Side-chain swaps in a minibinder against a Sphingobacterium ACT domain-containing protein

The target, an ACT domain-containing protein from Sphingobacterium: MTSKLFNISCKSSNETLVRILLYVSKTDYNICTMSQSSTDVQDVKLITLELEIDARSIDRFIEEILQLDGVLDVAVSFGSVLHIATYQMSCNSNTFDILHRIKSHNTHIINIEADKLLIVHIASEKDIRLLYNKLDNKSLLSFCQQPIAIGRPLSWDKVI

The starting binder, 64 residues long: GKLRIRRYTMEIPLVIDGKNYTLAVIVDFDGDKATITVTLVRDDDPSTERVVAVMEVELEDENN

Here is the predicted structure of the unmutated complex.
């Protein structure tokens, strides 16, 4: 059983989100991550849901989610999924150590306050884990990671 | 006709030294490519908004 990333376009009502979560809560699938995003389509949100699910169950899951009121389209992501990771680092006496540790990774560094760095890394989950392991020390103040949905764009027939 | 998501935006709230920031990840789809743009803003000062990263990715066909 491996994790799979599902992209769900839905009406932007709280009721639709509740319907999705209630359905998932009745399954044996474990939610790894969940996020919401705004879209360029009025009253439509994107929900990105990472679940531990058997490959044989994917088609049934998609069919059942599509039947929920307010759900417009569902797709599963194939191949490697990009993530965005952010690291807030304290760089008091350790700035050179931080710069050395990130040297082999394609990151973007932002000095926010006098002694704080924000490091932004867009990469595969594997590459993010490698960098996390290098930065996981007392200077790491916060970390977050979210998947970026770059599979095929969701589409559906117009509904009034 | 079909409706299609061509852009979505994920907002990541950050708190740095007691100040609220928003990191926005904007994904634009155009043909077989997606462009990821990351912006950062301090929530109490919209003039601080800036682009901090841009990345272009080719979308893979499911048949590959």
């Amino acid at each position: 059983m491996t994790s799979k990333l599902f992209n769900i376009s839905c009406k932007s009502s709280n009721e639709t989100l509740v319907r999705i979560l209630l359905y998932v809560s009745k399954t044996d699938y474990n939610i790894c991550t969940m996020s919401q995003s705004s879209t360029d389509v009025q009253d439509v949100k994107l929900i990105t849901l990472e679940l531990e699910i058997d490959a044989r169950s994917i088609d049934r899951f998609i069919e059942e989610i599509l039947q929920l009121d307010g759900v417009l389209d569902v797709a599963v992501s194939f191949g490697s999924v990009l993530h965005i990771a952010t690291y807030q680092m304290s760089c008091n006496s350790n700035t050179f150590d931080i710069l050395h540790r990130i040297k082999s990774h394609n990151t973007h560094i932002i000095n926010i306050e006098a002694d704080k760095l924000l490091i932004v890394h867009i990469a595969s989950e594997k590459d993010i884990r490698l960098l996390y392991n290098k930065l996981d020390n007392k200077s790491l103040l916060s970390f977050c990671q979210q998947p970026i949905a770059i599979g095929r764009p969701l589409s559906w027939d117009k509904v009034i | 006709g079909k409706l299609r998501i061509r852009r979505y935006t994920m907002e990541i709230p950050l708190v740095i030294d007691g100040k609220n920031y928003t990191l926005a990840v904007i994904v634009d789809f155009d043909g077989d490519k997606a462009t990821i743009t990351v912006t950062l803003v301090r929530d109490d000062d919209p003039s601080t908004e800036r682009v901090v990263a841009v990345m272009e990715v080719e979308l893979e066909d499911e048949n590959n």

The site was mostly beta strand. The binder's first two strands made backbone hydrogen bonds with the target's Ser38, Asp40, Leu154 and Trp156, while its sheet covered greasy target residues including Ile84, Leu118, Ile122 and Ile148. All structures and binding outcomes here were computed, not measured. Each mutant was compared with the template, the best design up to that point.

1. Methionine in place of Tyr8, asparagine in place of Val25 and isoleucine in place of Met55 shifted predicted binding very unfavorably. Tyr8 had nestled against the target's Ser37, Thr39 and Leu46 and hydrogen-bonded to its Ala149 backbone. The binder docked differently, with methionine finding no stable partner. Polar asparagine was probably also a poor substitute for valine against the target's Ile84 and Ile148.

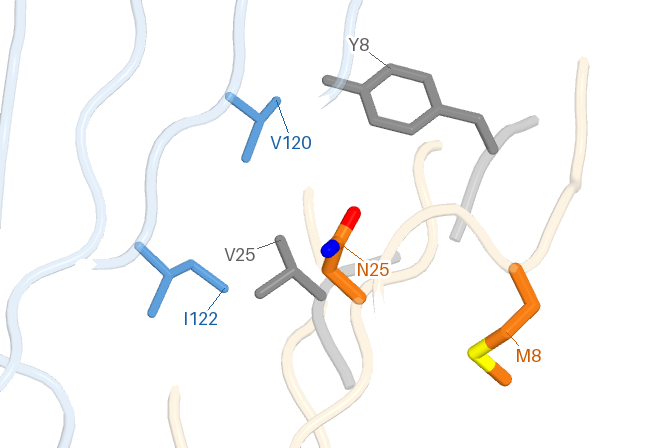
Tyr8 to methionine and Val25 to asparagine, overlaid near the target's Val120 and Ile122, with old side chains gray, new ones orange and target residues blue. These views use one predicted model apiece and draw its polar contacts as dashes; the text counts only contacts that most of the models share.

2. Swapped in together, arginine for Lys2, isoleucine for Thr9 and tyrosine for Phe29 boosted predicted binding. Arg2 kept lysine's contact with the target's Trp156, adding hydrogen bonds to its Ser155 and a salt bridge to its Asp157. Tyr29 still lay on the target's Pro153, but its hydroxyl could reach the backbone of Ala149 and Gly151 there. Ile9 preserved threonine's backbone pairing. The new bonds plausibly outweighed a lost salt bridge from the binder's Glu62, and this mutant became the template.

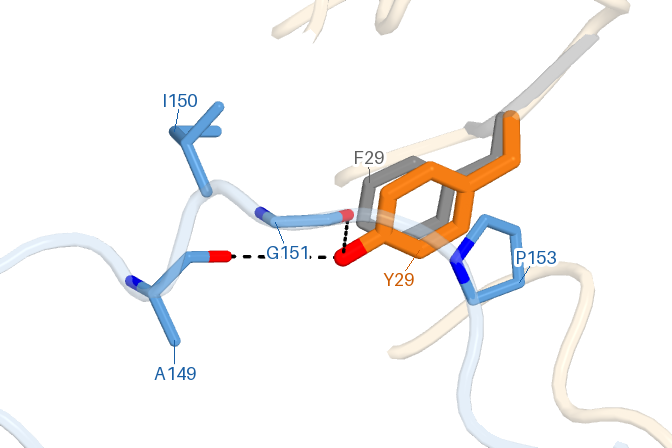
Phe29 to tyrosine beside the target's Ala149, Gly151 and Pro153.

3. With methionine in place of Ile16, glutamine in place of Leu40 and isoleucine in place of Leu59, the modelled hold loosened sharply. Ile16 had rested on the target's Gln88 and Ile112, and Leu40 on its Leu118. In a different pose, Met16 met the target's Phe78 and Ile150, and Gln40 bonded to its Gly151 backbone. A polar amide may have suited the original greasy patch poorly.

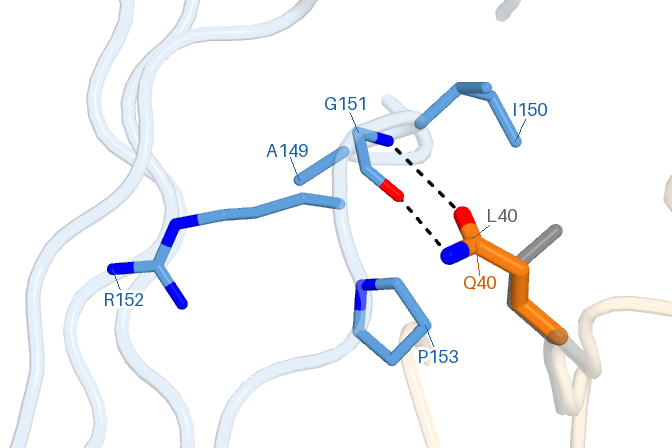
Leu40 to glutamine, overlaid near the target's Ala149 to Pro153.

4. Valine in place of Arg4, leucine in place of Ile16 and asparagine in place of Leu59 moved computed binding strongly in the wrong direction. Arg4's contacts with the target's Pro153 and Ser155 vanished, and Leu16 ended up on the target's Ile150 as the binder relocated. Leucine favors strands less than isoleucine does, but the three effects could not be separated.

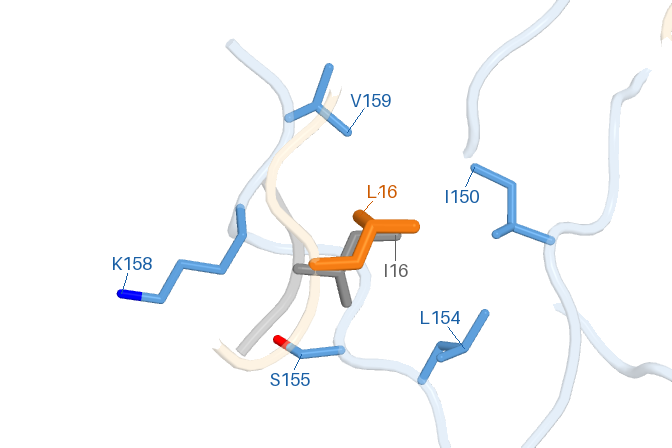
Ile16 to leucine, overlaid near the target's Ile150, Leu154 and Ser155.

5. Swapping in lysine for Arg6, threonine for Ile9 and lysine for Glu60 severely impaired predicted binding. The binder slid, losing the backbone bonds from positions 6 and 9 to the target's Asp40 and Ser38, and Leu3's to its Trp156. Lys60 reached the target's Gln88 and Lys116 instead. Threonine had paired normally in the starting design, so it was not an obvious culprit.

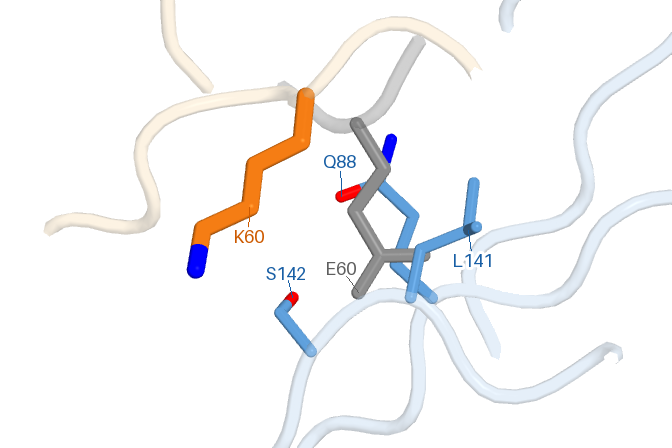
Glu60 to lysine, overlaid near the target's Gln88, Leu141 and Ser142.

6. Given leucine in place of Val25 and isoleucine in place of Leu59, the binder's expected grip slackened greatly. The pose changed, taking position 25 from the target's Ile84 and Ile148 to its His108, Val120 and Ile122. Leu59 had only grazed the target. With both asparagine and leucine appearing in poorer mutants, position 25 may have needed valine's compact, branched shape.

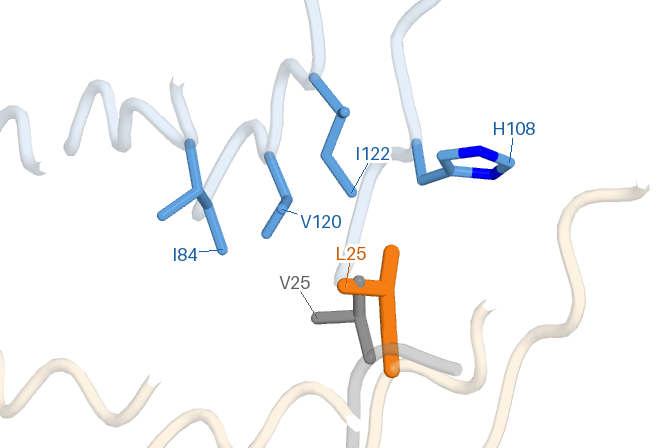
Val25 to leucine, overlaid near the target's Ile84, His108, Val120 and Ile122.

7. Serine in place of Gly1, threonine in place of Ile9 and phenylalanine in place of Tyr29 made predicted binding far less favorable. Positions 1 and 9 lost their backbone bonds to the target's Lys158 and Ser38. Phe29, lacking the hydroxyl that had engaged the target's Ala149 and Gly151, turned up against its Ile110, Ile112 and Leu118. That hydroxyl may have helped fix the binder's placement.

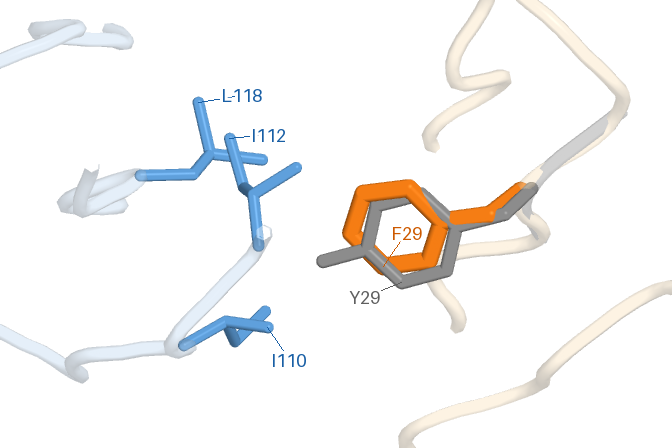
Tyr29 to phenylalanine, overlaid near the target's Ile110, Ile112 and Leu118.

8. Swapped into the template, arginine for Ile16 and lysine for Leu59 impaired modelled binding. Arg16 kept none of isoleucine's packing, and the neighboring Val15 lost its backbone bond to the target's Gln88 as the binder shifted. Lys59 gained a salt bridge to the target's Glu113, apparently too little to compensate.

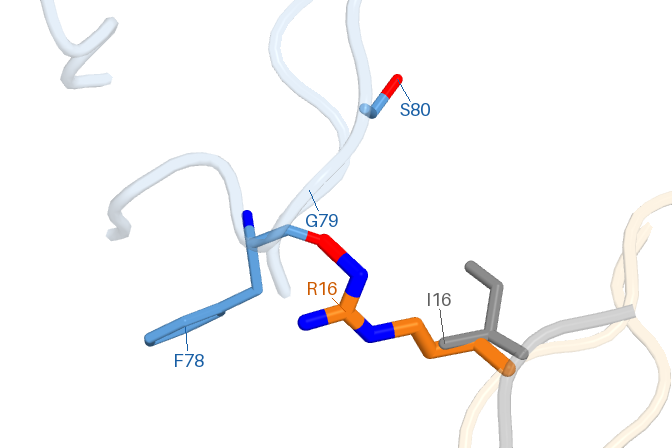
Ile16 to arginine, overlaid near the target's Phe78, Gly79 and Ser80.

9. With phenylalanine in place of Tyr29 and tyrosine in place of Asp61, the predicted hold loosened. Position 61 made only glancing contact before and after. Phe29 again sat on the target's Ile110, Ile112 and Leu118 in an altered pose. This strengthened the case for the hydroxyl, although phenylalanine had reached the target's Pro153 in the starting design.

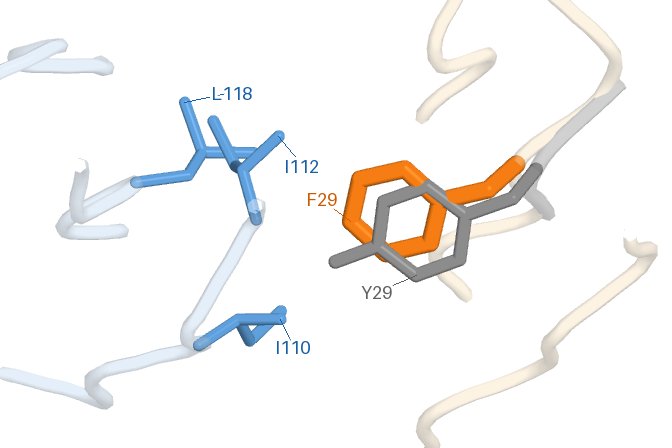
Tyr29 to phenylalanine, overlaid beside the target's Ile110, Ile112 and Leu118.

10. Leucine in place of Gly1, proline in place of Arg6 and histidine in place of Asn64 were a large setback for computed binding. Proline touched the target's Val41, but Arg6's backbone bond to its Asp40 was gone, as were the bonds from positions 1 and 3 to its Lys158 and Trp156. Proline has no amide hydrogen and restricts the backbone, which may have disturbed this pairing. Position 64 stayed unengaged.

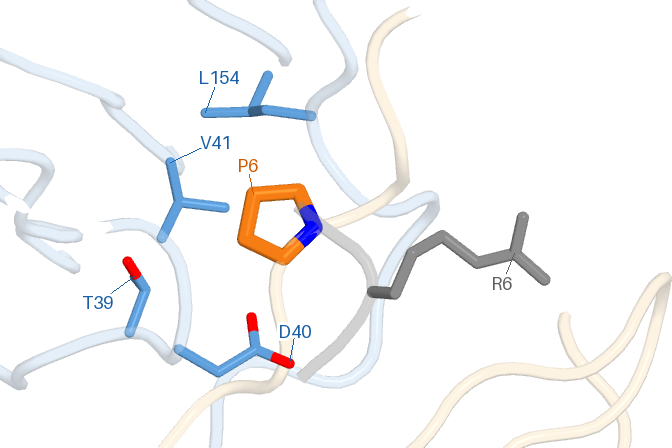
Arg6 to proline beside the target's Thr39, Asp40, Val41 and Leu154.

11. Swapping in alanine for Val38 and leucine for Asn64 badly impaired predicted binding. No reliable docking emerged, so the new contacts could not be read. Val38 had pressed on the target's Ile84, while Asn64 had no lasting partner. Shrinking the valine may have left a gap in the hydrophobic contact.

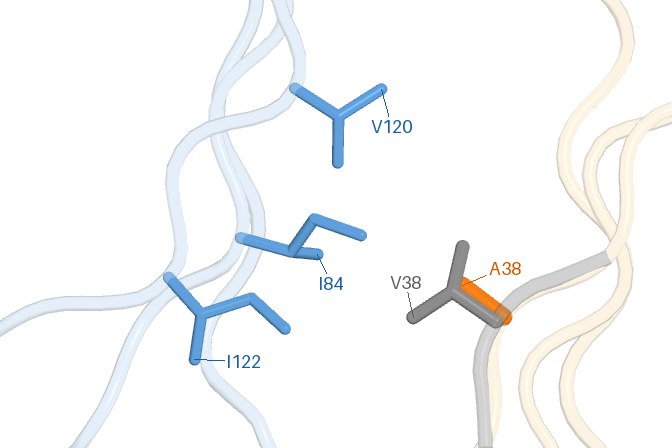
Val38 to alanine, laid onto the template's pose near the target's Ile84, Val120 and Ile122.

12. With asparagine in place of Leu3, glutamate in place of Leu23 and glycine in place of Ala34, the modelled grip weakened drastically. Leu3 had both paired with and leaned on the target's Trp156, and asparagine did neither. Position 23, formerly skimming the target's Ile84 and Val120, formed a salt bridge with its Arg152 in a new pose. The lost greasy surface, and a flexible glycine within a strand, could both have contributed.

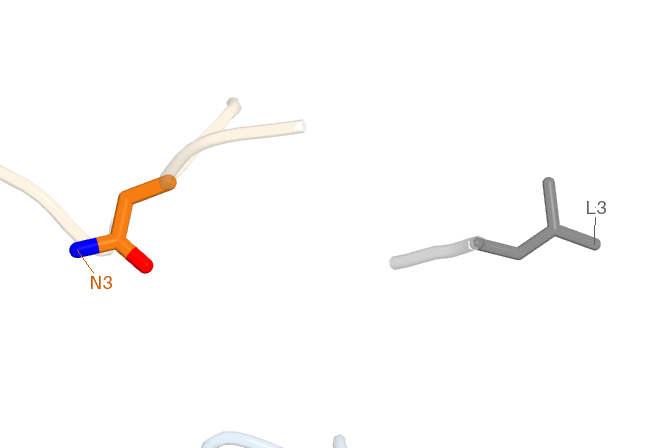
Leu3 to asparagine, overlaid, with no target residue close enough to draw.

13. Serine in place of Gly1 and lysine in place of Met55 shifted predicted binding favorably. Ser1 kept the backbone bond to the target's Lys158. Lys55 lay on the target's Leu82 and Ile122 as methionine had, presumably using its hydrocarbon stem, and the binder's Ile36 gained contact with that same Ile122. These small differences did not clearly explain the gain. Both swaps went into the new template.

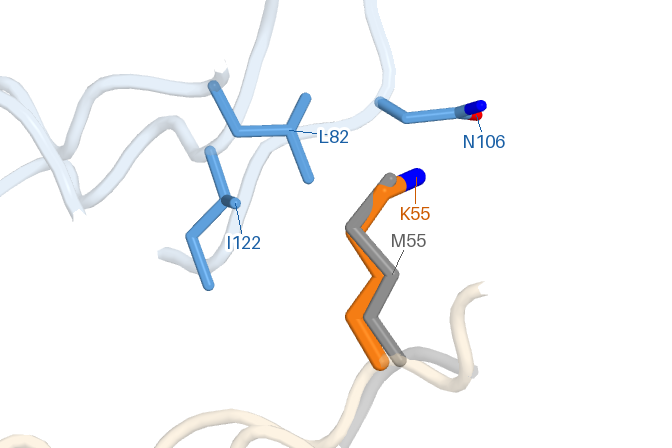
Met55 to lysine beside the target's Leu82, Asn106 and Ile122.

14. Swapped into this template, tyrosine for Leu3 and arginine for Val38 impaired expected binding. Tyr3 stayed paired with the target's Trp156, but Ser1 lost its bond to the target's Lys158 and Arg2 lost contacts with its Ser155 and Trp156. Arg38 retained contact with the target's Ile84 and reached its Ile122. The larger ring may have unsettled the first strand, and arginine brought charge to a nonpolar patch.

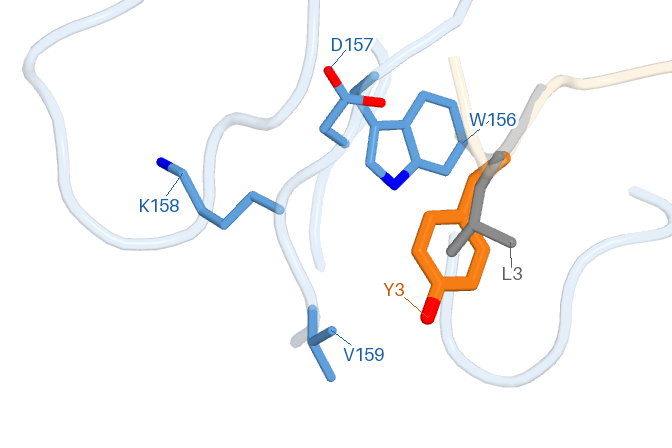
Leu3 to tyrosine beside the target's Trp156 to Val159.

15. With leucine in place of Arg50, glutamine in place of Ala53 and leucine in place of Val57, the computed hold loosened. Position 50 lost its faint contacts, while Leu57 sat more fully on the target's Leu82 and Ile150. Position 53 moved from the target's His108 to its Ile122, which the binder's Ile36 no longer touched. Glutamine may have displaced a better hydrophobic partner.

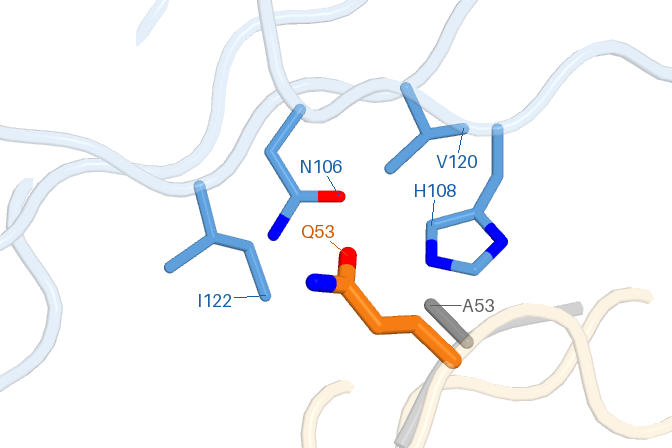
Ala53 to glutamine beside the target's Asn106, His108, Val120 and Ile122.

16. Tyrosine in place of Leu3, leucine in place of Arg7 and arginine in place of Met10 shifted predicted binding very unfavorably. Arg7 had paired with the target's Asp40, whereas leucine lay against its Thr39, Leu46 and Trp156. Tyr3 lost the backbone bond to that tryptophan, and positions 1 and 2 also shed bonds. Arg10 leaned on the target's Gln146, which methionine had only brushed. The strand pairing appeared to have slipped.

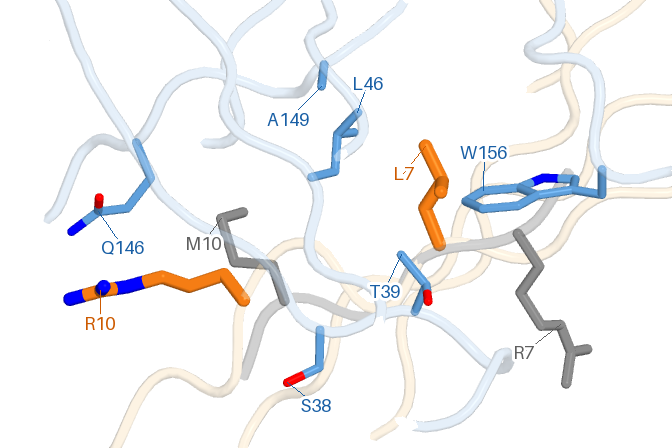
Arg7 to leucine and Met10 to arginine, overlaid near the target's Thr39, Leu46, Gln146 and Trp156.

The best design overall was mutant 13, carrying Ser1, Arg2, Ile9, Tyr29 and Lys55. It had a confidently modelled interface and far better predicted binding than the start.

Its sequence: SRLRIRRYIMEIPLVIDGKNYTLAVIVDYDGDKATITVTLVRDDDPSTERVVAVKEVELEDENN

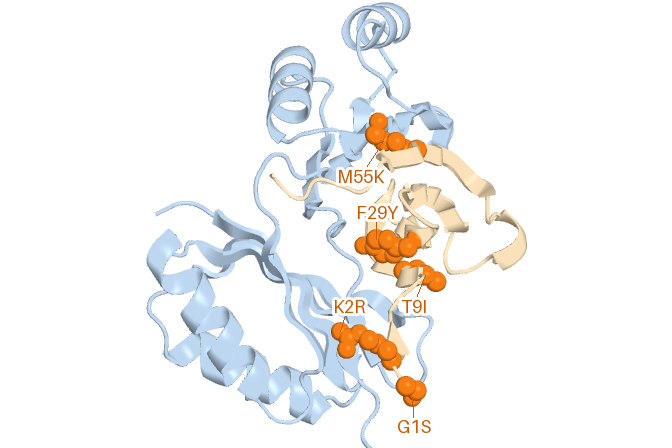
The final complex, with the target pale blue, the binder pale orange and side chains that differ from the start as orange spheres.

Swaps always came in groups, so preferences at single positions remain inferences. The predictions favor an N-terminal stretch whose backbone pairs with the target's Ser38, Asp40, Leu154, Trp156 and Lys158. Along it, they favor binder Arg2 reaching the target's Asp157, Leu3 on its Trp156, and Arg6 and Arg7 by its Asp40. Binder positions 8 and 29 appear to suit tyrosine, which can both pack and bond to the target's 149–151 loop.

Across the sheet, the predictions favor branched hydrophobic side chains at binder positions 16, 25, 36, 38 and 40, covering the target's Ile84, Ile112, Leu118, Ile122 and Ile148, with room for lysine at 55. They disfavor proline in the pairing stretch, resized or polar side chains on that hydrophobic face, and new contacts gained at the expense of backbone pairing.